Reading a series of antibody variants against the UPF0225 protein BIY45_12090

The target is BIY45_12090, a UPF0225 family protein from Pseudomonadota bacteria. The site of interest is built mostly from strands and loops, and it mixes charged side chains with aromatic and aliphatic ones. The binder is an antibody Fv, a pair of heavy-chain and light-chain variable domains.

Target sequence: MSPSDPCPCGLPHPYAACCGRFHAGEAAPDAEALMRSRYSAYVKQLPEYLLASWHPDTRPETLSLDEPAGQRTRWLGLTVHEHSKGDPDHAQVRFTARYRIGGGSAVKMQEHSRFVRLDGRWFYLDAFP

Starting design: VH: QVQLQESGAGLVKPSETLSLTCGVAGGSIDYNRWSWIRQPPGKGLEWIGEIDFEGITNYNPSLKSRVTISVDTSKSQFSLKLSSVTAADTAVYYCARIQIIYGARRTLRYWGQGTLVTVSS VL: DIQMTQSPSILSASVGDRVTITCRASQSIGFALAWYQQKPGKAPTLVIYDAFFLLSGVPSRFSGTESGTEFTLTISSLQPDDFATYYCQQSNSYPYTFGQGTKLEIK

The predicted pose of the binder on its target:
Amino acid sequence: MSPSDPCPCGLPHPYAACCGRFHAGEAAPDAEALMRSRYSAYVKQLPEYLLASWHPDTRPETLSLDEPAGQRTRWLGLTVHEHSKGDPDHAQVRFTARYRIGGGSAVKMQEHSRFVRLDGRWFYLDAFP
Amino acid sequence: QVQLQESGAGLVKPSETLSLTCGVAGGSIDYNRWSWIRQPPGKGLEWIGEIDFEGITNYNPSLKSRVTISVDTSKSQFSLKLSSVTAADTAVYYCARIQIIYGARRTLRYWGQGTLVTVSS
Amino acid sequence: DIQMTQSPSILSASVGDRVTITCRASQSIGFALAWYQQKPGKAPTLVIYDAFFLLSGVPSRFSGTESGTEFTLTISSLQPDDFATYYCQQSNSYPYTFGQGTKLEIK
């Protein structure tokens, strides 16, 4: 995907001027920006960014985005419904991501995610059930 | 790397309360989600319930009236109490940490080695 | 509760064989299906999550598929380390439920 292409996160900006900034090392300014950048990292297959933006206490030891033959994930879009903060260092984002695997039907993944700020940087913590 | 270890009495009398503790080492008990699973000898696995770092619990409806899961962050421990036990509660009990790997899906990524609890008169 | 039904209960096979274990959900669970391996006297270990994806370090001879409510675990060429009991588990909705297990035995 070219840096001038639209950002996968759905904001009306080129990737390079949007989530690409965060993938290049700029700190996300809030939990919504981090969440959008993580969605874009799944689309762009950036597992190192996903692990680096994951809270150290909850992240998996390793992450593979490799896909079995014929079972490739196609991301279809992101809708952010709500971004809320309880205090300066905690936030929540509710969103829907749509995707399909292989030739299957589109699936909606609805998530209510929690985020925490440590030393000025936001991290993904987990999701409500 | 996180390590989980179950401890507690291996023998419990019928009608009494089964009580187990899971010690957590090599990782923070803060921010994580914790689960108990059991396996009767020679049989399959049964999910008992889970607790998150805020103390919110979800229990298997088949056990809900008898089960309590709690967390003690100061001791890096979480616990299981199962009241009014019978011989049917004899099982290997496992503690586990839930991992969210892809999207919001939950897996039982890290398990303790398990401890046998026998309910016998 | 979502019932997970595994088949077969026991599968006898030889080193080098290709084997397939099936798990059927009683209702739609999307892709929220995990496979665990358990050796005697040990805790289960995660092999596959989200129906398709191998946990890091799991050999590439393991694979998973999904078709509606039917899920499979395939081992393309059995090795001695693969003889164990396998469980599927759904995490789509509470309570999380396991299949009854498939014991994979050396023939």
């Amino acid at each position: 995907m070219s840096p001038s292409d639209p950002c996968p996160c759905g904001l009306p900006h080129p990737y390079a001027a949007c989530c690409g900034r965060f993938h290049a090392g700029e700190a996300a300014p809030d939990a919504e920006a981090l969440m959008r950048s993580r969605y874009s990292a799944y689309v762009k297959q950036l597992p190192e960014y996903l692990l680096a933006s994951w809270h150290p206490d909850t992240r998996p030891e390793t992450l593979s985005l490799d896909e079995p033959a014929g079972q490739r994930t196609r991301w279809l879009g992101l809708t952010v419904h709500e971004h809320s903060k309880g205090d300066p260092d905690h936030a929540q984002v509710r969103f829907t991501a749509r995707y399909r695997i292989g030739g299957g039907s589109a699936v909606k993944m609805q998530e209510h995610s929690r985020f925490v700020r440590l030393d000025g940087r936001w991290f993904y913590l987990d999701a409500f059930p | 790397q996180v390590q989980l270890q179950e401890s507690g009495a291996g023998l419990v009398k019928p009608s009494e309360t089964l009580s187990l503790t899971c010690g957590v080492a090599g990782g923070s008990i803060d921010y994580n989600r914790w689960s108990w699973i059991r396996q009767p000898p020679g049989k399959g696995l049964e999910w008992i319930g889970e607790i998150d770092f805020e103390g919110i619990t979800n229990y298997n409806p088949s056990l809900k009236s008898r089960v309590t899961i709690s967390v003690d962050t100061s001791k890096s421990q979480f616990s299981l109490k199962l009241s009014s036990v019978t011989a049917a509660d004899t099982a290997v009990y496992y503690c586990a940490r839930i991992q969210i790997i892809y999207g919001a899906r939950r897996t039982l990524r890290y398990w303790g080695q398990g401890t046998l609890v026998t309910v016998s008169s | 509760d979502i019932q997970m039904t595994q088949s077969p209960s026991i599968l006898s096979a030889s080193v080098g064989d290709r084997v397939t274990i099936t798990c059927r959900a009683s209702q739609s669970i999307g892709f929220a299906l995990a496979w665990y391996q358990q050796k005697p006297g040990k805790a289960p270990t995660l092999v596959i999550y989200d129906a398709f994806f191998l946990l890091s370090g799991v050999p590439s001879r393991f694979s998973g598929t999904e078709s509606g409510t039917e899920f499979t675990l395939t081992i393309s060429s059995l090795q001695p380390d693969d003889f164990a009991t396998y469980y599927c588990q759904q995490s789509n909705s509470y309570p999380y439920t396991f299949g009854q297990g498939t014991k994979l035995e050396i023939k």

Every structure and binding effect described here is computed, not measured. Residues are numbered sequentially along each chain, without an antibody numbering scheme, and each mutant is built from and compared with the best design so far.

In the starting model, the heavy-chain binding loops (CDRs) meet the target's loop from His55 to Glu61, its Arg114 and its tail from Leu125 to Pro129, while CDR-H3 also reaches Tyr42. Light-chain aromatic residues lie against the target's Glu67, Tyr99, Ile101 and Pro129.

The first mutant is heavy-chain R109K, in CDR-H3. It ranks worse than the starting design. Heavy-chain Arg109 forms a salt bridge with the target's Glu61, and lysine keeps the charge but has a shorter reach and fewer ways to hydrogen bond. That may be the cost, although the mutant's modelled complex is too uncertain to show it. Arginine stays.

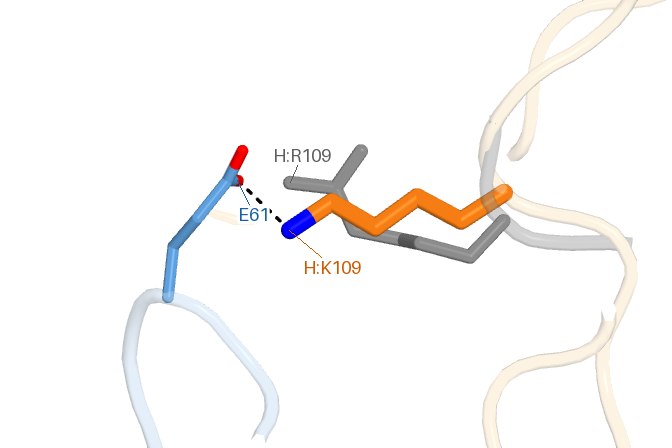
Heavy-chain R109K beside the target's Glu61, with the old side chain in gray, the new one in orange and target residues in blue. These views use one predicted model apiece and draw its polar contacts as dashes; the text follows the consensus of the predictions, so the two can differ.

With heavy-chain F53M, in CDR-H2, predicted affinity falls sharply. The phenylalanine rests against the target's Arg114 and Leu125, whereas the methionine version cannot be placed reliably on the target. A flat, rigid ring plausibly fits this arginine and leucine surface better than a flexible chain does, even a hydrophobic one.

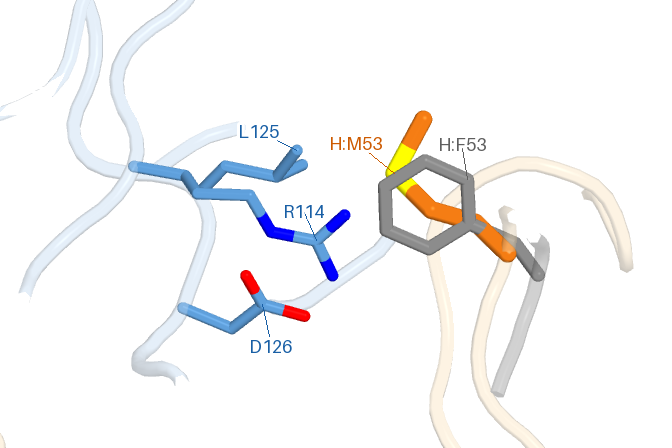
Heavy-chain F53M with the target's Arg114, Leu125 and Asp126.

Next, heavy-chain Y31W in CDR-H1 is paired with heavy-chain R109Y. The pair is predicted to be strongly deleterious. Heavy-chain Tyr31 lies on the target's His55 and Leu125, where tryptophan may be too bulky, and a tyrosine at position 109 cannot form the salt bridge to the target's Glu61. There is no trustworthy model of this complex, and the blame cannot be divided between the two.

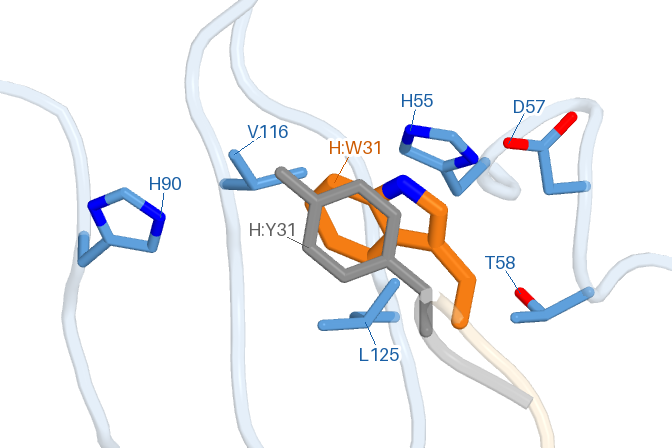
Heavy-chain Y31W, laid onto the earlier design's pose, near the target's His55, Asp57 and Leu125.

Light-chain Y94T, in CDR-L3, ranks far better and becomes the best design so far. The tyrosine packs against Pro129, the target's last residue, while the smaller threonine only grazes it. The contacts do not explain the gain.

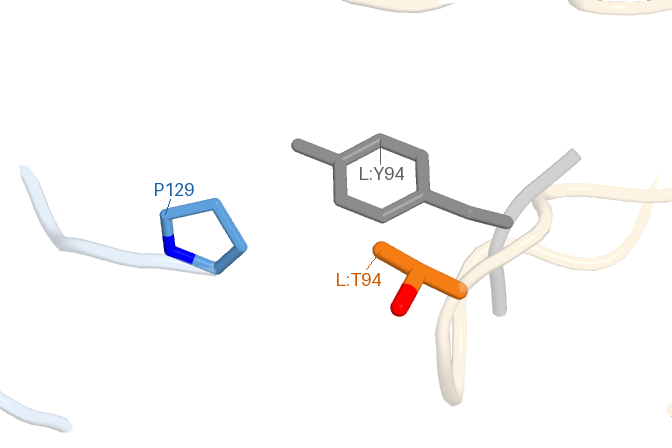
Light-chain Y94T next to the target's Pro129.

On that background, a mutant combines heavy-chain E50Y and Q99F with light-chain F52Q. Predicted affinity falls steeply, and none of the substitutions is kept. Heavy-chain Glu50 hardly reaches the target's Pro129, but heavy-chain Gln99 hydrogen bonds to the backbone of the target's Thr58 and leans on Pro60, and light-chain Phe52 covers the target's Gln71 and Ile101. The mutant's binding geometry is unresolved. Losing a hydrogen-bonding amide in one place and a packing ring in another could each hurt, as could the added bulk at heavy-chain position 50.

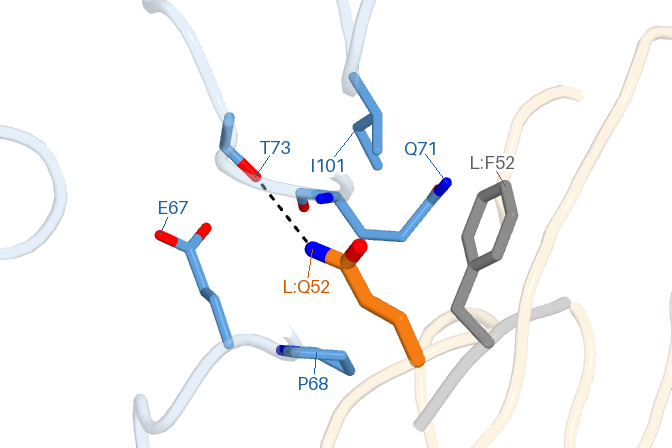
Light-chain F52Q among the target's Pro68, Gln71 and Ile101.

Heavy-chain R33V, in CDR-H1, is predicted to be very harmful. Although the arginine sits near a like charge, the target's Arg114, it makes a salt bridge with the target's Asp126 and a hydrogen bond to the backbone of Ala127. A valine side chain can do neither, and no dependable complex emerges for it. The arginine's grip on the target's tail seems to outweigh any repulsion.

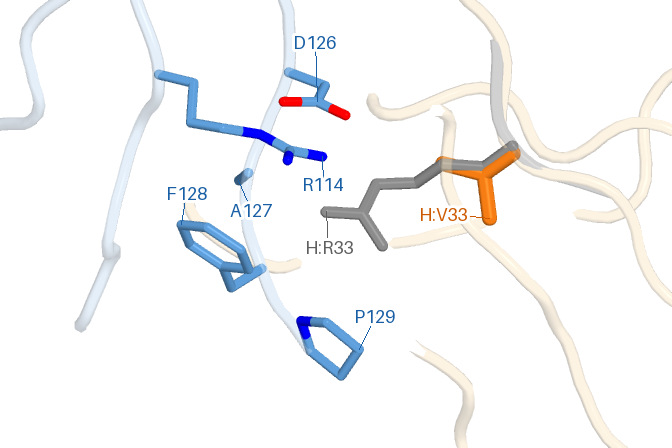
Heavy-chain R33V, laid onto the earlier design's pose, with the target's Arg114, Asp126 and Ala127.

The next mutant carries heavy-chain D30S, light-chain F53R and light-chain T94Y, which restores the original tyrosine. Predicted affinity rises substantially, making this the best design so far. In CDR-L2, light-chain Phe53 simply lies against the target's Glu67. Arginine keeps that packing and adds a salt bridge to Glu67 and a hydrogen bond to the target's Thr73. Heavy-chain Ser30, like the aspartate before it, only brushes the target's Asp57, and light-chain Tyr94 returns to the target's Pro129.

Other contacts shift too. Heavy-chain Ile100 trades the target's Ala127 for Trp54, and light-chain Phe31 leaves the target's Val107. The backbones of heavy-chain Gly103 and light-chain Gly64 gain hydrogen bonds to the target's Tyr42 and Gln71, respectively. The new charge pair is an attractive explanation, but this mutant does not isolate it.

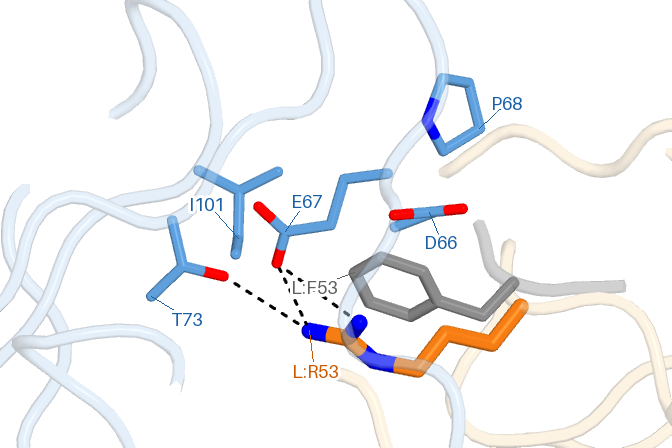
Light-chain F53R with the target's Asp66, Glu67 and Thr73.

Light-chain F31L, in CDR-L1, is predicted to be neutral. Leucine covers the target's Tyr99 and Ile101 as phenylalanine does, which suggests that this patch needs a hydrophobic partner but not necessarily a ring. Hydrogen bonds from heavy-chain Arg105 to the target's Tyr99 and from light-chain Arg53 to the target's Thr73 disappear at no evident net cost. The design keeps phenylalanine.

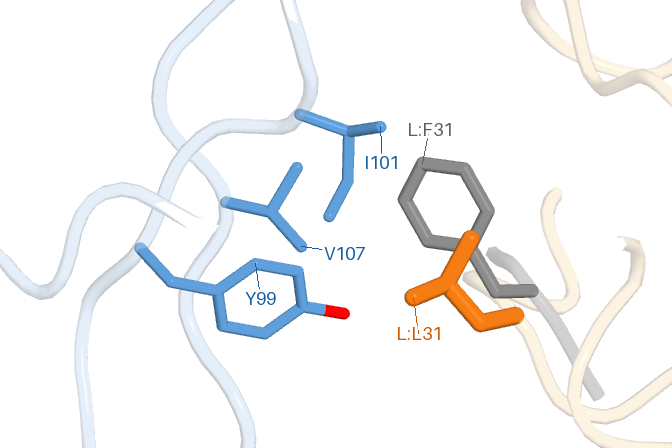
Light-chain F31L beside the target's Tyr99, Ile101 and Val107.

The light-chain R53Y mutant ranks far worse. Tyrosine still packs against the target's Glu67 and hydrogen bonds to both Glu67 and Thr73, but the salt bridge is gone, along with the backbone bond from light-chain Gly64 to the target's Gln71. Because this substitution comes alone, it makes a good case that positive charge matters here and that neutral hydrogen bonds do not replace it.

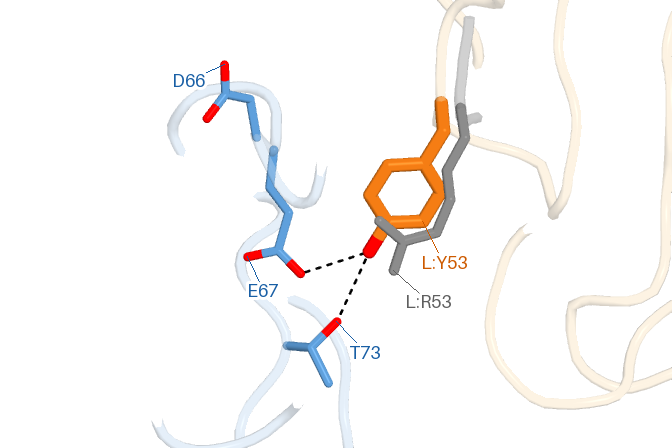
Light-chain R53Y with the target's Asp66, Glu67 and Thr73.

Together, light-chain R53F and Y94G lower predicted affinity by a wide margin. Phenylalanine retains only the packing against the target's Glu67, and glycine gives up the contact with the target's Pro129. CDR-H3 also loses contacts with the target's Trp54, Leu65 and Tyr42, while gaining a backbone hydrogen bond to Glu111. The result fits a preference for light-chain Arg53, though the flexible glycine may contribute.

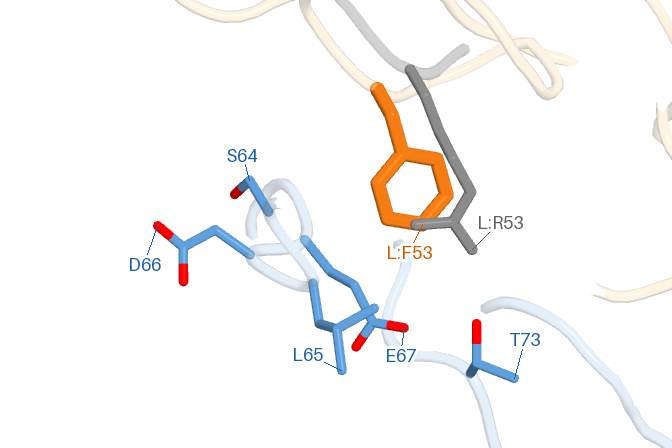
Light-chain R53F near the target's Leu65, Asp66, Glu67 and Thr73.

Heavy-chain Y31L, I100N and G103E are then introduced at once. The combination is predicted to be highly deleterious. Leucine still touches the target's Leu125 and makes a backbone hydrogen bond to Arg114, but lets go of His55. Asparagine exchanges packing on the target's Trp54 and Asp126 for a hydrogen bond to Tyr124. Glutamate pairs with the target's Arg38 and lies against Tyr42 and Tyr124, without the glycine's backbone bond to Tyr42.

Some contacts appear elsewhere, but heavy-chain Ser28 loses its hydrogen bond to the target's Asp57, heavy-chain Asp52 its salt bridge to the target's Arg114, and heavy-chain Phe53 its hold on the target's Leu125. The new polar contacts apparently do not repay the disturbance.

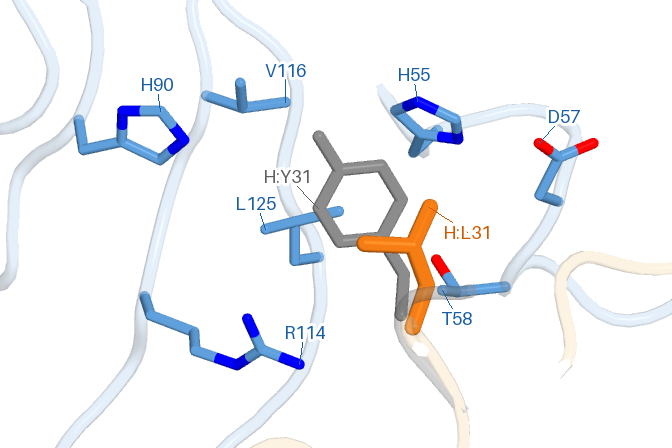
Heavy-chain Y31L among the target's His55, Arg114 and Leu125.

Heavy-chain S30E with heavy-chain R106H ranks better, and both substitutions join the best design so far. In CDR-H3, histidine keeps the arginine's packing on the target's Pro129 and adds a hydrogen bond to the backbone of Ala127, a residue that heavy-chain Ile100 now touches again. In CDR-H1, the glutamate lands near the target's Asp57, a like charge that looks unfavorable. The contacts point toward a closer fit around the target's tail, but neither substitution is tested alone.

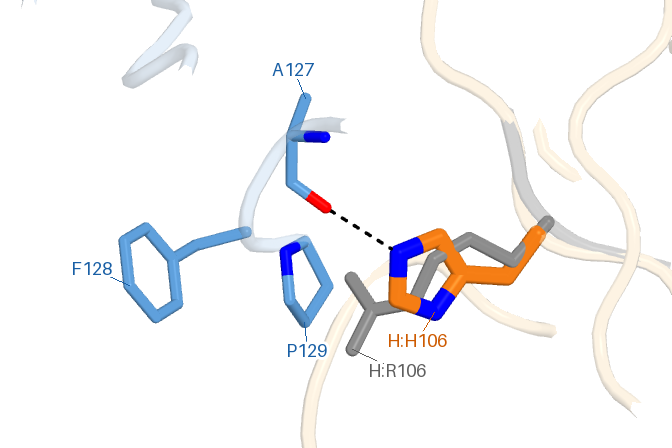
Heavy-chain R106H beside the target's Ala127, Phe128 and Pro129.

When heavy-chain D52K and R105S are added, predicted affinity falls. In CDR-H2, Asp52 forms a salt bridge with the target's Arg114, whereas lysine reverses the charge and settles on the target's Phe128. The salt bridges from heavy-chain Glu54 to the target's Arg114 and from heavy-chain Arg33 to the target's Asp126 also vanish, despite some new contacts nearby. Serine removes only glancing contacts with the target's Tyr99 and Met109, so the broken charge network is the likelier cause.

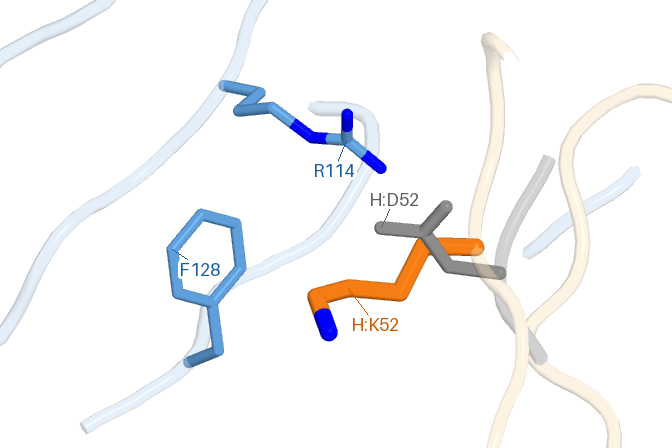
Heavy-chain D52K with the target's Arg114 and Phe128.

Heavy-chain E54Q, also in CDR-H2, is predicted to be harmless, ranking about the same. The salt bridge to the target's Arg114 becomes a hydrogen bond. With heavy-chain Asp52 still supplying a negative charge, a neutral polar partner seems sufficient here. Glutamate is retained.

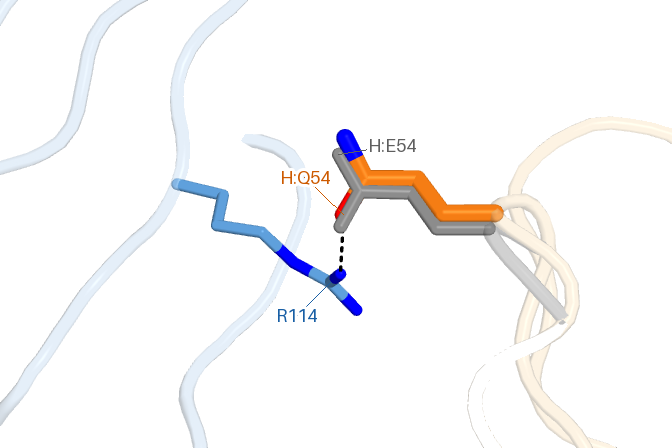
Heavy-chain E54Q next to the target's Arg114.

Another mutant brings together heavy-chain Y102D and Y110D with light-chain N92S. It ranks far worse. Heavy-chain Tyr102 packs against the target's Tyr42 and Leu65. Aspartate loses Leu65 but forms a salt bridge with the target's Arg38, hydrogen bonds to Tyr42 and touches Tyr124. Meanwhile its CDR-H3 neighbors lose their contacts with the target's Trp54, Tyr42 and Glu111. The other two substitutions remove only faint contacts, with the target's Glu61 and Pro129. A reasonable, unproven reading is that the aromatic ring helps seat the whole loop.

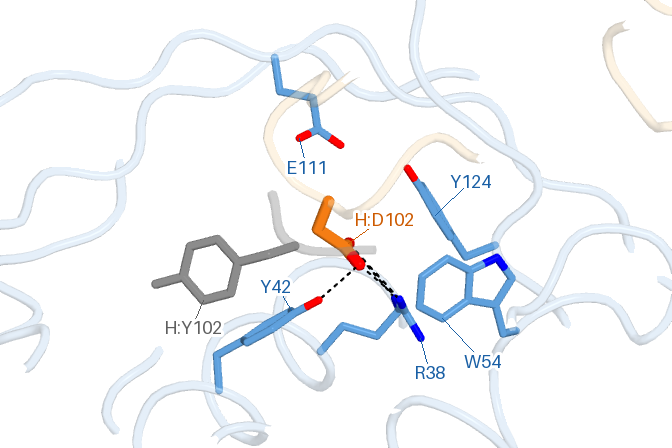
Heavy-chain Y102D, with the old binder laid onto the new pose, near the target's Arg38, Tyr42 and Tyr124.

For heavy-chain I100D, in CDR-H3, predicted affinity falls a long way. Isoleucine nestles against the target's Trp54, Asp126 and Ala127, while aspartate offers only a hydrogen bond to the target's Tyr124. Heavy-chain Arg33 loses its salt bridge to the target's Asp126, and light-chain Gly64 its bond to the target's Gln71. As the earlier asparagine also hints, this spot appears to need a nonpolar side chain, and an acid may additionally be repelled by Asp126.

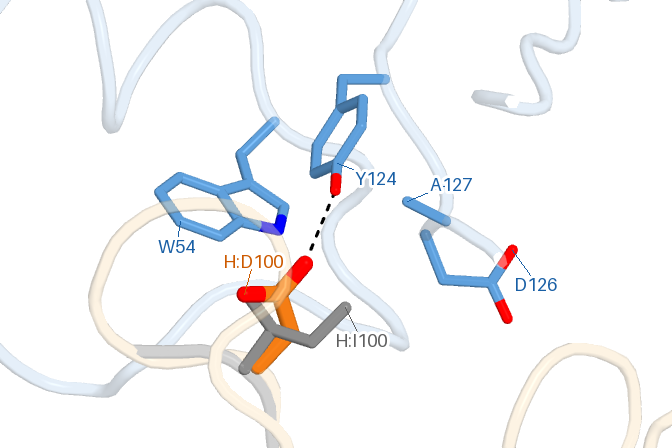
Heavy-chain I100D among the target's Trp54, Tyr124, Asp126 and Ala127.

The best design overall is the mutant that introduces heavy-chain S30E and R106H. It differs from the start by heavy-chain D30E and R106H and light-chain F53R. It ranks far better than the starting design, and its interface is predicted with confidence.

Final design: VH: QVQLQESGAGLVKPSETLSLTCGVAGGSIEYNRWSWIRQPPGKGLEWIGEIDFEGITNYNPSLKSRVTISVDTSKSQFSLKLSSVTAADTAVYYCARIQIIYGARHTLRYWGQGTLVTVSS VL: DIQMTQSPSILSASVGDRVTITCRASQSIGFALAWYQQKPGKAPTLVIYDAFRLLSGVPSRFSGTESGTEFTLTISSLQPDDFATYYCQQSNSYPYTFGQGTKLEIK

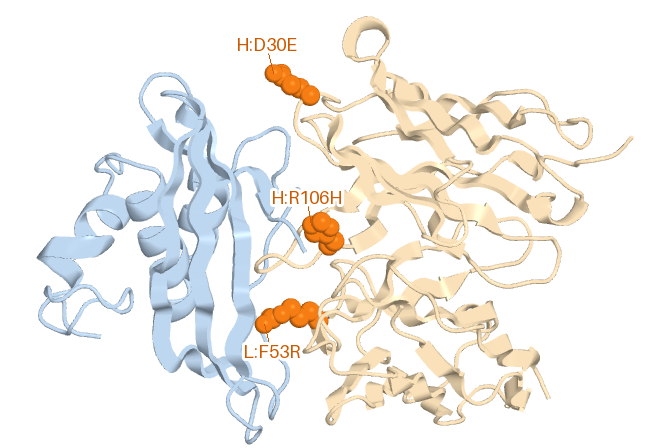
The whole final complex, with the target in pale blue, the binder in pale orange and the side chains that differ from the start as orange spheres.

The predictions favor a binder that answers this target's charges at specific places: light-chain Arg53 for the target's Glu67, heavy-chain Arg33 for its Asp126, and probably heavy-chain Asp52 for its Arg114. Among these pairs they favor close packing, with a ring at heavy-chain position 53 against the target's Arg114 and Leu125, and a hydrophobic side chain at heavy-chain position 100 against its Trp54. Arginine is also preferred to lysine at heavy-chain position 109. Heavy-chain Tyr31, Gln99, Tyr102, Gly103 and His106 belong to the favored interface too, although the evidence for them comes only from combined substitutions.

There is predicted room for leucine at light-chain position 31 and glutamine at heavy-chain position 54, and light-chain position 94 appears in well-ranked designs as either threonine or tyrosine. The predictions disfavor removing or reversing the main charge pairs, and replacing the hydrophobic residues of CDR-H3 with small polar or acidic ones, even when the replacements find hydrogen bonds or salt bridges of their own.